Biochemist: A phenylalanine near the target's N-terminus stands out, with three binder side chains gathered around it. The target is a phage antirepressor N-terminal domain-containing protein from Snodgrassella.

Its sequence is: MKVETYLDLSFIGPHTKIFKHNDQLYVPMRSIVENIGLSWPSQYKKLKKSFNNCIAEIVVPGNNGQSRRMLCLLLKKLLSWMMLINPNQVAADKKQSIINYQDECADFLFYYWTVPNFAHLVKSLN

The starting 90-residue minibinder is: MVKNFDDFEKIIDDLVEKVADLVVEKNAEKSGSSVSSEEAKAIREKAKKVLKPAKKFIKRRAKKNSGNALSLKLLLLFFITLVLVLLIEN

In silico complex, binder last:
Amino acid sequence: MKVETYLDLSFIGPHTKIFKHNDQLYVPMRSIVENIGLSWPSQYKKLKKSFNNCIAEIVVPGNNGQSRRMLCLLLKKLLSWMMLINPNQVAADKKQSIINYQDECADFLFYYWTVPNFAHLVKSLN
Amino acid sequence: MVKNFDDFEKIIDDLVEKVADLVVEKNAEKSGSSVSSEEAKAIREKAKKVLKPAKKFIKRRAKKNSGNALSLKLLLLFFITLVLVLLIEN
Repeated sequence: MKVETYLDLSFIGPHTKIFKHNDQLYVPMRSIVENIGLSWPSQYKKLKKSFNNCIAEIVVPGNNGQSRRMLCLLLKKLLSWMMLINPNQVAADKKQSIINYQDECADFLFYYWTVPNFAHLVKSLN
Repeated sequence: MVKNFDDFEKIIDDLVEKVADLVVEKNAEKSGSSVSSEEAKAIREKAKKVLKPAKKFIKRRAKKNSGNALSLKLLLLFFITLVLVLLIEN
């Protein structure tokens, strides 16, 4: 089984890492879901249902050297998942933060993704 | 842990450096050979130049949210996810 840490994102939360698995980048979802204040059992079911072609159960080394099976999402699908969060399903003290975040992401994507200058700049690296 | 805007700034600058390194590695794989020290430096600087507008935008939005750790974490996650998808997985 070939799983390697691609980038460590521990500044977001424990066990938040990007893994390279089968030449694709994956992110374990439990820490992200719990940091946002969503129910992991509920989101596990939704990921299996709504993102079934984009998830993988990946076995990684744990804190004490024991292997752990983690449900991971393709990195390229993470932004889609984040935009589909229902703010009414997060903890009440986090609801407005999720709404504001979704608005900020939409503003960024409109400005930087759809403007030809950004696409040109990215292509200049390739 | 991201508690304030100062933490966010340090982390975003570190992430930009790490992404620049990953772009150099991708370029070496694409060419099928190692790159010279001068070529690597040029690629790193070009990657940082490309990331500068995104860094400026996200820092400005993070400053408006400087008292909210969740918002800062989410903006960091958004930034790194977007730049990796665009620059590495593209």

How do they meet?

Structural biologist: That residue is F11. Binder helix 3 lies along a hydrophobic surface that includes target L78, L79, M82 and Y101. Helix 1 covers target Y6, L7 and F11, while helix 2 reaches from E104 to L125. All structures and changes in binding here are predictions, not measurements. Each design is compared with the best so far, the template.

Biochemist: What do R61K, L74I, L84E and N90W do together?

Structural biologist: They are strongly disfavored by the calculation. Binder K61 keeps the salt bridge to target E104 but loses D107, I74 loses I36, and E84 only grazes target L75. W90 finds no steady partner. No single replacement can be blamed.

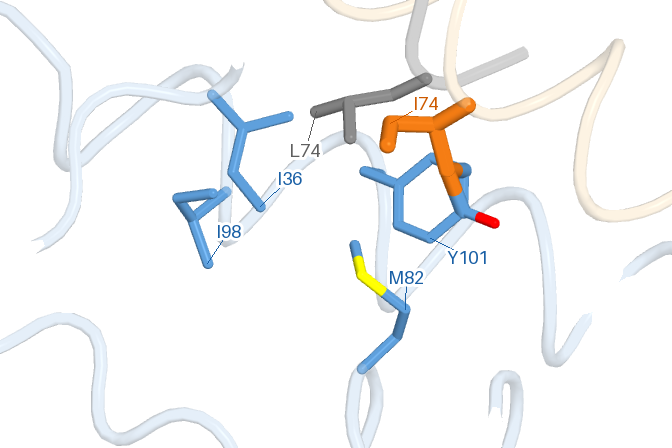
L74I near target I36 and Y101, with the old side chain gray, the new one orange and target residues blue. Dashes in these pictures mark polar contacts in a single prediction; a bond that most other predictions lack is treated as absent in the text.

Biochemist: And L84D alone?

Structural biologist: It is expected to be a weaker binder. Aspartate still touches target L75, but placing a charge against that leucine probably costs hydration without compensation.

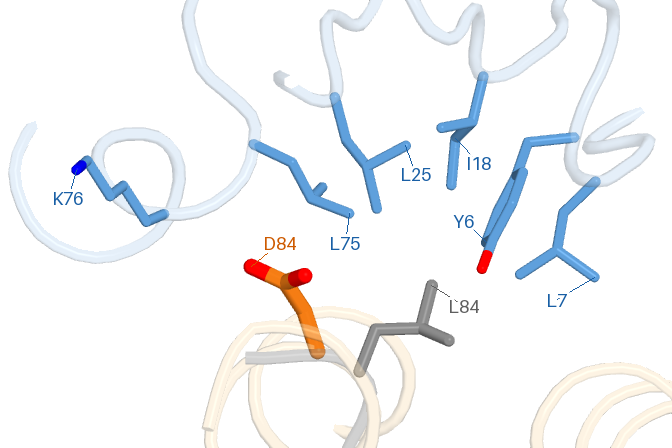
L84D with target L25, L75 and K76.

Biochemist: What about K26M, N27G, L74Q and L77I?

Structural biologist: That design underperforms badly in silico, and its placement is too uncertain to read contacts. In the template, binder L74 and L77 cover target I32, I36, M82 and Y101, so disturbing that hydrophobic fit is one possible cause.

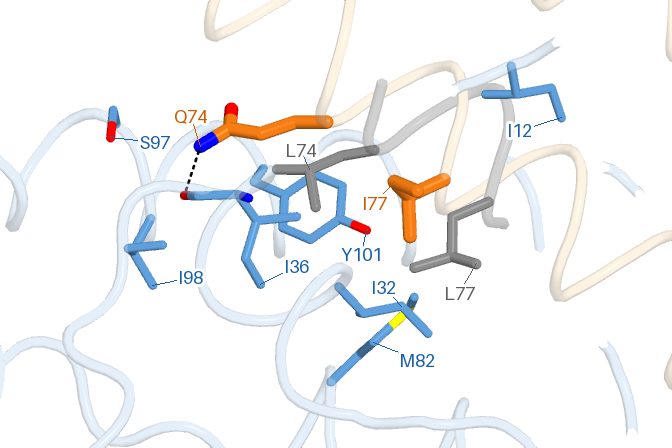
L77I and L74Q with target I32, I36, M82 and Y101.

Biochemist: How does F78H fare?

Structural biologist: It is predicted to be beneficial and becomes the template. On helix 3, histidine keeps phenylalanine's contacts with target L79, Y101 and F108, gives up C105 and L109, and adds a hydrogen bond to Y101. Binder L74 also gains M82 and I98. A smaller, polar ring may suit this spot because it can both pack and pair with the tyrosine.

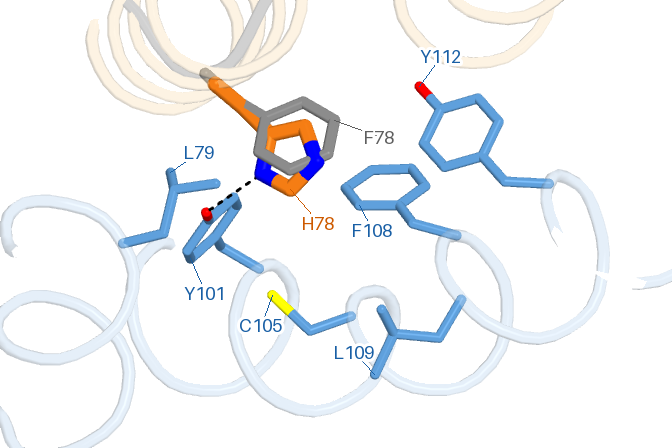
F78H with target L79, Y101 and F108.

Biochemist: What about L75F on the same helix?

Structural biologist: That is expected to be a much weaker binder. Leucine touches target F108, and phenylalanine adds Y101 and E104, but binder L74 loses I98 and K46 loses S124. The larger ring may push its neighbors out of place.

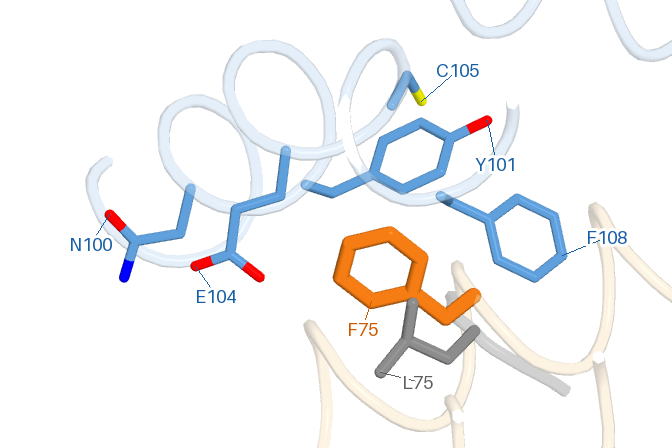
Binder L75F with target Y101, E104 and F108.

Biochemist: And A47E, I58F, L86Y and E89K?

Structural biologist: The calculation disfavors them. The binder shifts, E47 loses target L125, and F58 loses F108. Y86 moves from target F118 to L121, while K89 trades the hydrogen bond to L25's backbone for contact with S124.

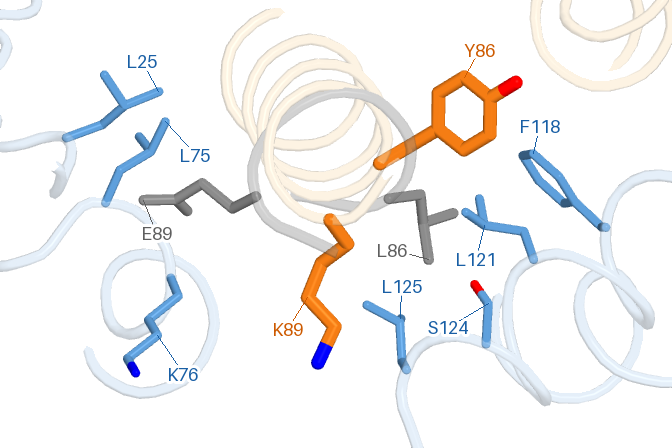
E89K and L86Y with target L25, F118, L121 and S124.

Biochemist: What does K73Q do?

Structural biologist: It is predicted to be neutral. Glutamine loses the hydrogen bond to target I12's backbone, but still rests against I12 and bonds to N35. The positive charge therefore seems dispensable.

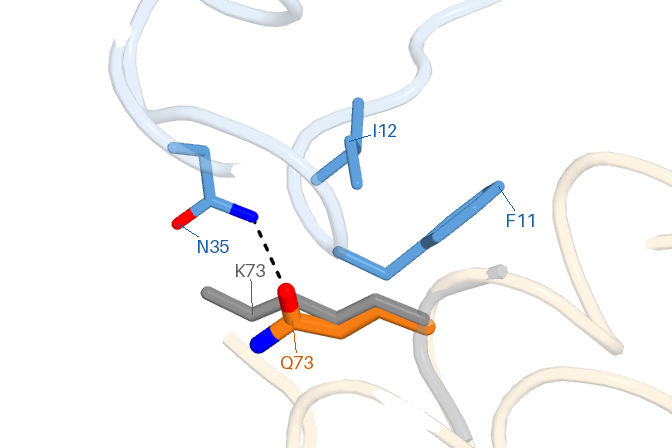
K73Q with target F11, I12 and N35.

Biochemist: How about K73H, L74I, L84Q and V85I?

Structural biologist: Together they are predicted to be strongly deleterious. No reliable arrangement emerges, so contacts cannot explain why. All four lie on helix 3, where the template's residues meet target N35, Y101, L75 and K76, among others.

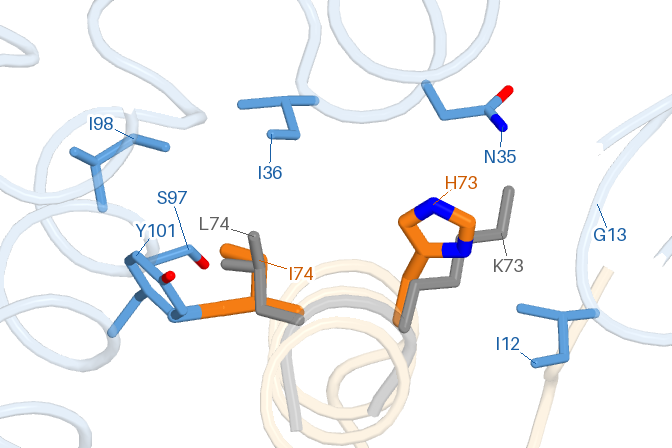
L74I and K73H with target I12, N35, I36 and Y101.

Biochemist: And K73H with L86W, L87N and E89Q?

Structural biologist: This design underperforms in silico. Binder H73 only brushes target I12 and N35, W86 leaves F118, and Q89 loses L25. N87 exchanges packing against target V122 and L125 for a hydrogen bond to Y6, perhaps a poor return for uncovering hydrophobic surface.

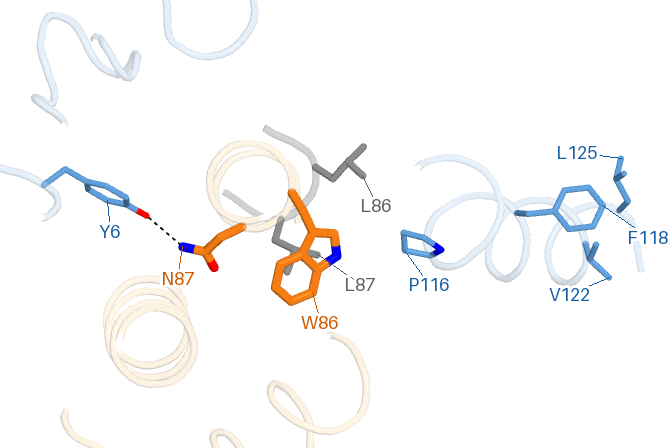
L86W and L87N with target Y6, F118, V122 and L125.

Biochemist: What happens with K18V on helix 1?

Structural biologist: It is disfavored by the calculation. Valine keeps target L7 and adds Y6, so the local contacts do not explain the result. Farther away, binder L74 loses I98 and L77 loses I32, which may contribute.

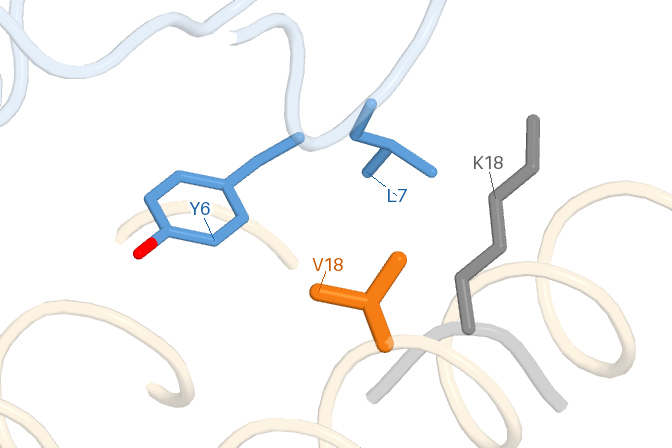
K18V with target Y6 and L7, the old binder overlaid on the new pose.

Biochemist: What about I11V, E29D, I58V and E89S?

Structural biologist: The predicted effect is neutral. Binder V11 still meets target F11, and D29 loses only a marginal contact with K20. V58 and S89 merely graze target F108 and L25. New hydrogen bonds to target N126 elsewhere may compensate.

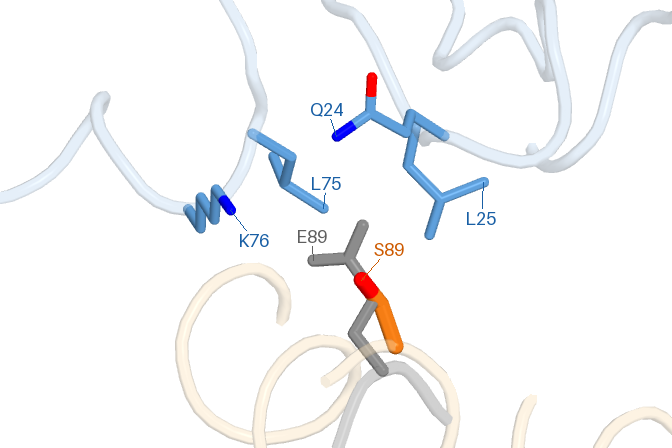
E89S with target Q24, L25 and K76.

Biochemist: And N65K, L74M, L86T and E89M?

Structural biologist: A much weaker binder is expected. M74 and T86 keep the leucines' target partners, but M89 loses target L25 and K65 makes no lasting contact. The binder also shifts, so retaining partners may not mean retaining the fit.

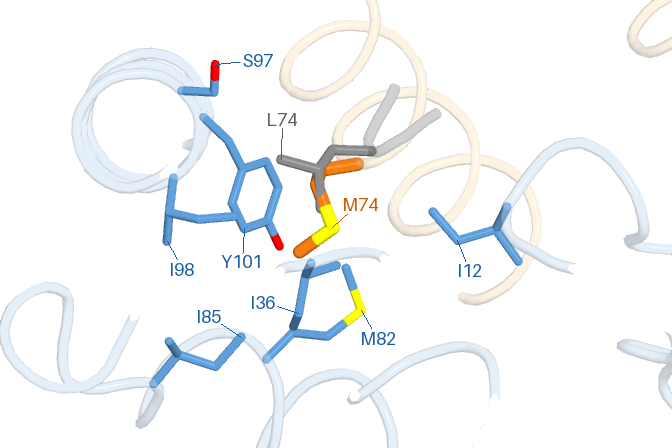
L74M with target I36, M82, I98 and Y101.

Biochemist: How do N27V, N65Y, I80F and L87I fare?

Structural biologist: They are predicted to be deleterious. Binder Y65 gains packing against target N100 and E104 and a hydrogen bond to E104, while F80 adds F11. However, I87 loses target L125 and most of its contact with V122, and V27 has no steady partner. The losses may outweigh the gains.

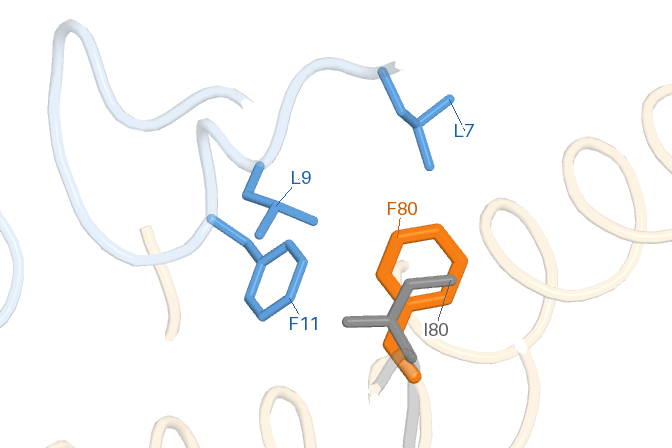
I80F with target L7, L9 and F11.

Biochemist: What about L22W, L77I, I80M and T81V?

Structural biologist: The combination underperforms in silico. Binder W22 adds target L7, but I77 loses I12 and I32. M80 trades target L7 for I12, and V81 trades L75 for L78. Isoleucine branches closer to the backbone than leucine and may fill the space at 77 less well, though that is not isolated.

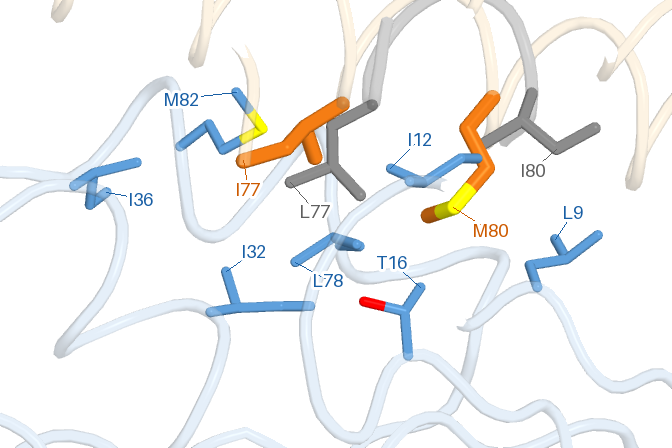
L77I and I80M with target L9, I12, I32 and M82.

Biochemist: And I11P?

Structural biologist: It comes out neutral in the calculation. Proline still packs against target F11, and binder F8 joins it there. Proline usually strains a helix, but may be tolerated this early in helix 1.

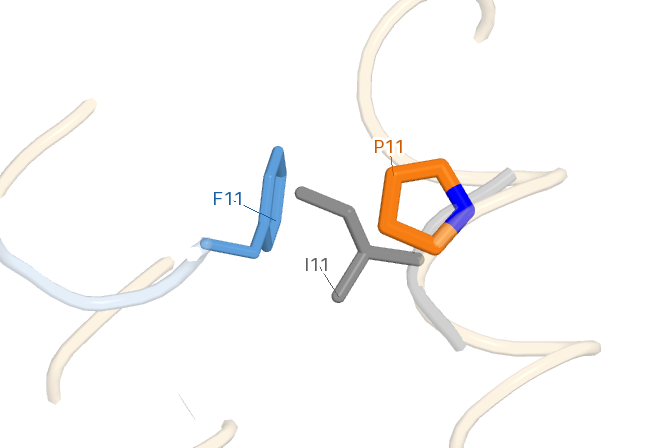
I11P with target F11.

Biochemist: What do I11L, R60H, L74Y and L76I do?

Structural biologist: The calculation strongly disfavors them. Binder L11 and I76 keep target F11, and position 60 stays off the interface. Y74 adds target I32 and N35, with a hydrogen bond to I32's backbone, but loses I98. Its bulk may crowd the site, as binder K73 also stops packing against I12.

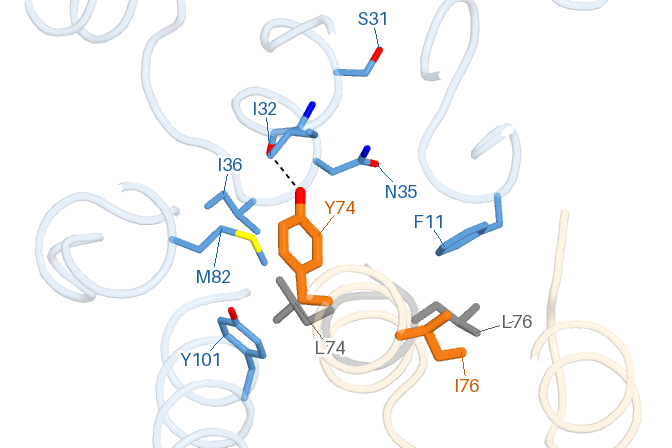
L74Y and L76I with target F11, I32, N35 and Y101.

Biochemist: How about V50I, F57E, N65Y and K73Q?

Structural biologist: This design is expected to be a stronger binder and becomes the template. Where binder N65 only skims target E104, Y65 packs against N100 and E104 and hydrogen-bonds to the latter. Neighboring K64 gains a salt bridge to E104. I50 keeps target L121 and L125 but loses V122, and E57 keeps F108 and Y111. Q73 bonds to target N35 and the backbone of F11 rather than I12.

The loop contacts are a plausible explanation, but N65Y also appears in a disfavored design, and K73Q alone is predicted to be neutral. The credit belongs to the set.

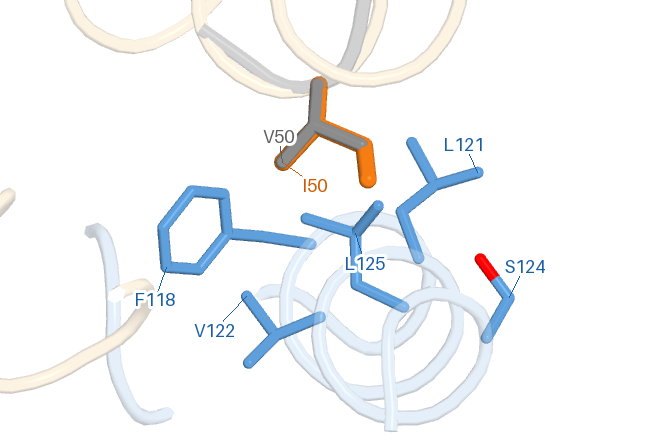
V50I with target L121, V122 and L125.

Biochemist: Which design is best overall?

Structural biologist: That one, which carries F78H plus V50I, F57E, N65Y and K73Q. It outperforms the start in silico, and its interface is confidently predicted.

Its sequence is: MVKNFDDFEKIIDDLVEKVADLVVEKNAEKSGSSVSSEEAKAIREKAKKILKPAKKEIKRRAKKYSGNALSLQLLLLHFITLVLVLLIEN

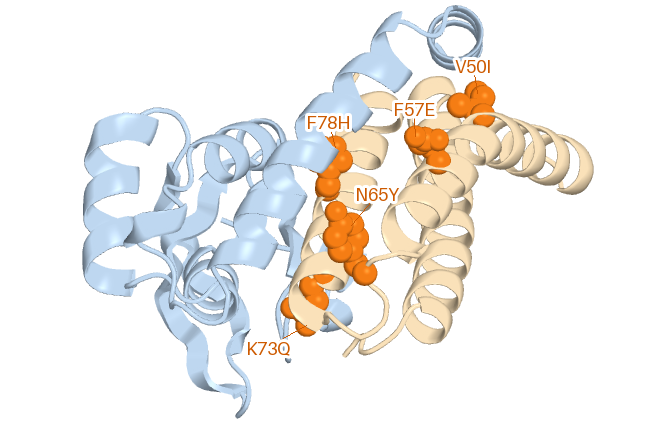
The final complex, with the target pale blue, the binder pale orange and side chains that differ from the start as orange spheres.

Biochemist: So what does this target want from a binder?

Structural biologist: The predictions favor a largely hydrophobic helix 3, with L74 against target I36, I98 and Y101, L77 against I12, I32, L78 and M82, and leucines at 84, 86 and 87. Every design replacing binder L74 fares far worse, although none changes it alone. The clearest single gain is histidine at 78, a compact ring that hydrogen-bonds to target Y101.

Around that core, the favored design has a hydrogen-bonding side chain at 73 for target N35 and an aliphatic one at 50 for L121 and L125. Binder R61, K64 and Y65 engage the acidic patch formed by target E104 and D107, while binder position 11 appears tolerant.

The predictions argue against aspartate at binder 84, phenylalanine at 75 and valine at 18. They favor preserving the fit of the central leucines and matching nearby polar groups over adding bulk simply to touch more of the target.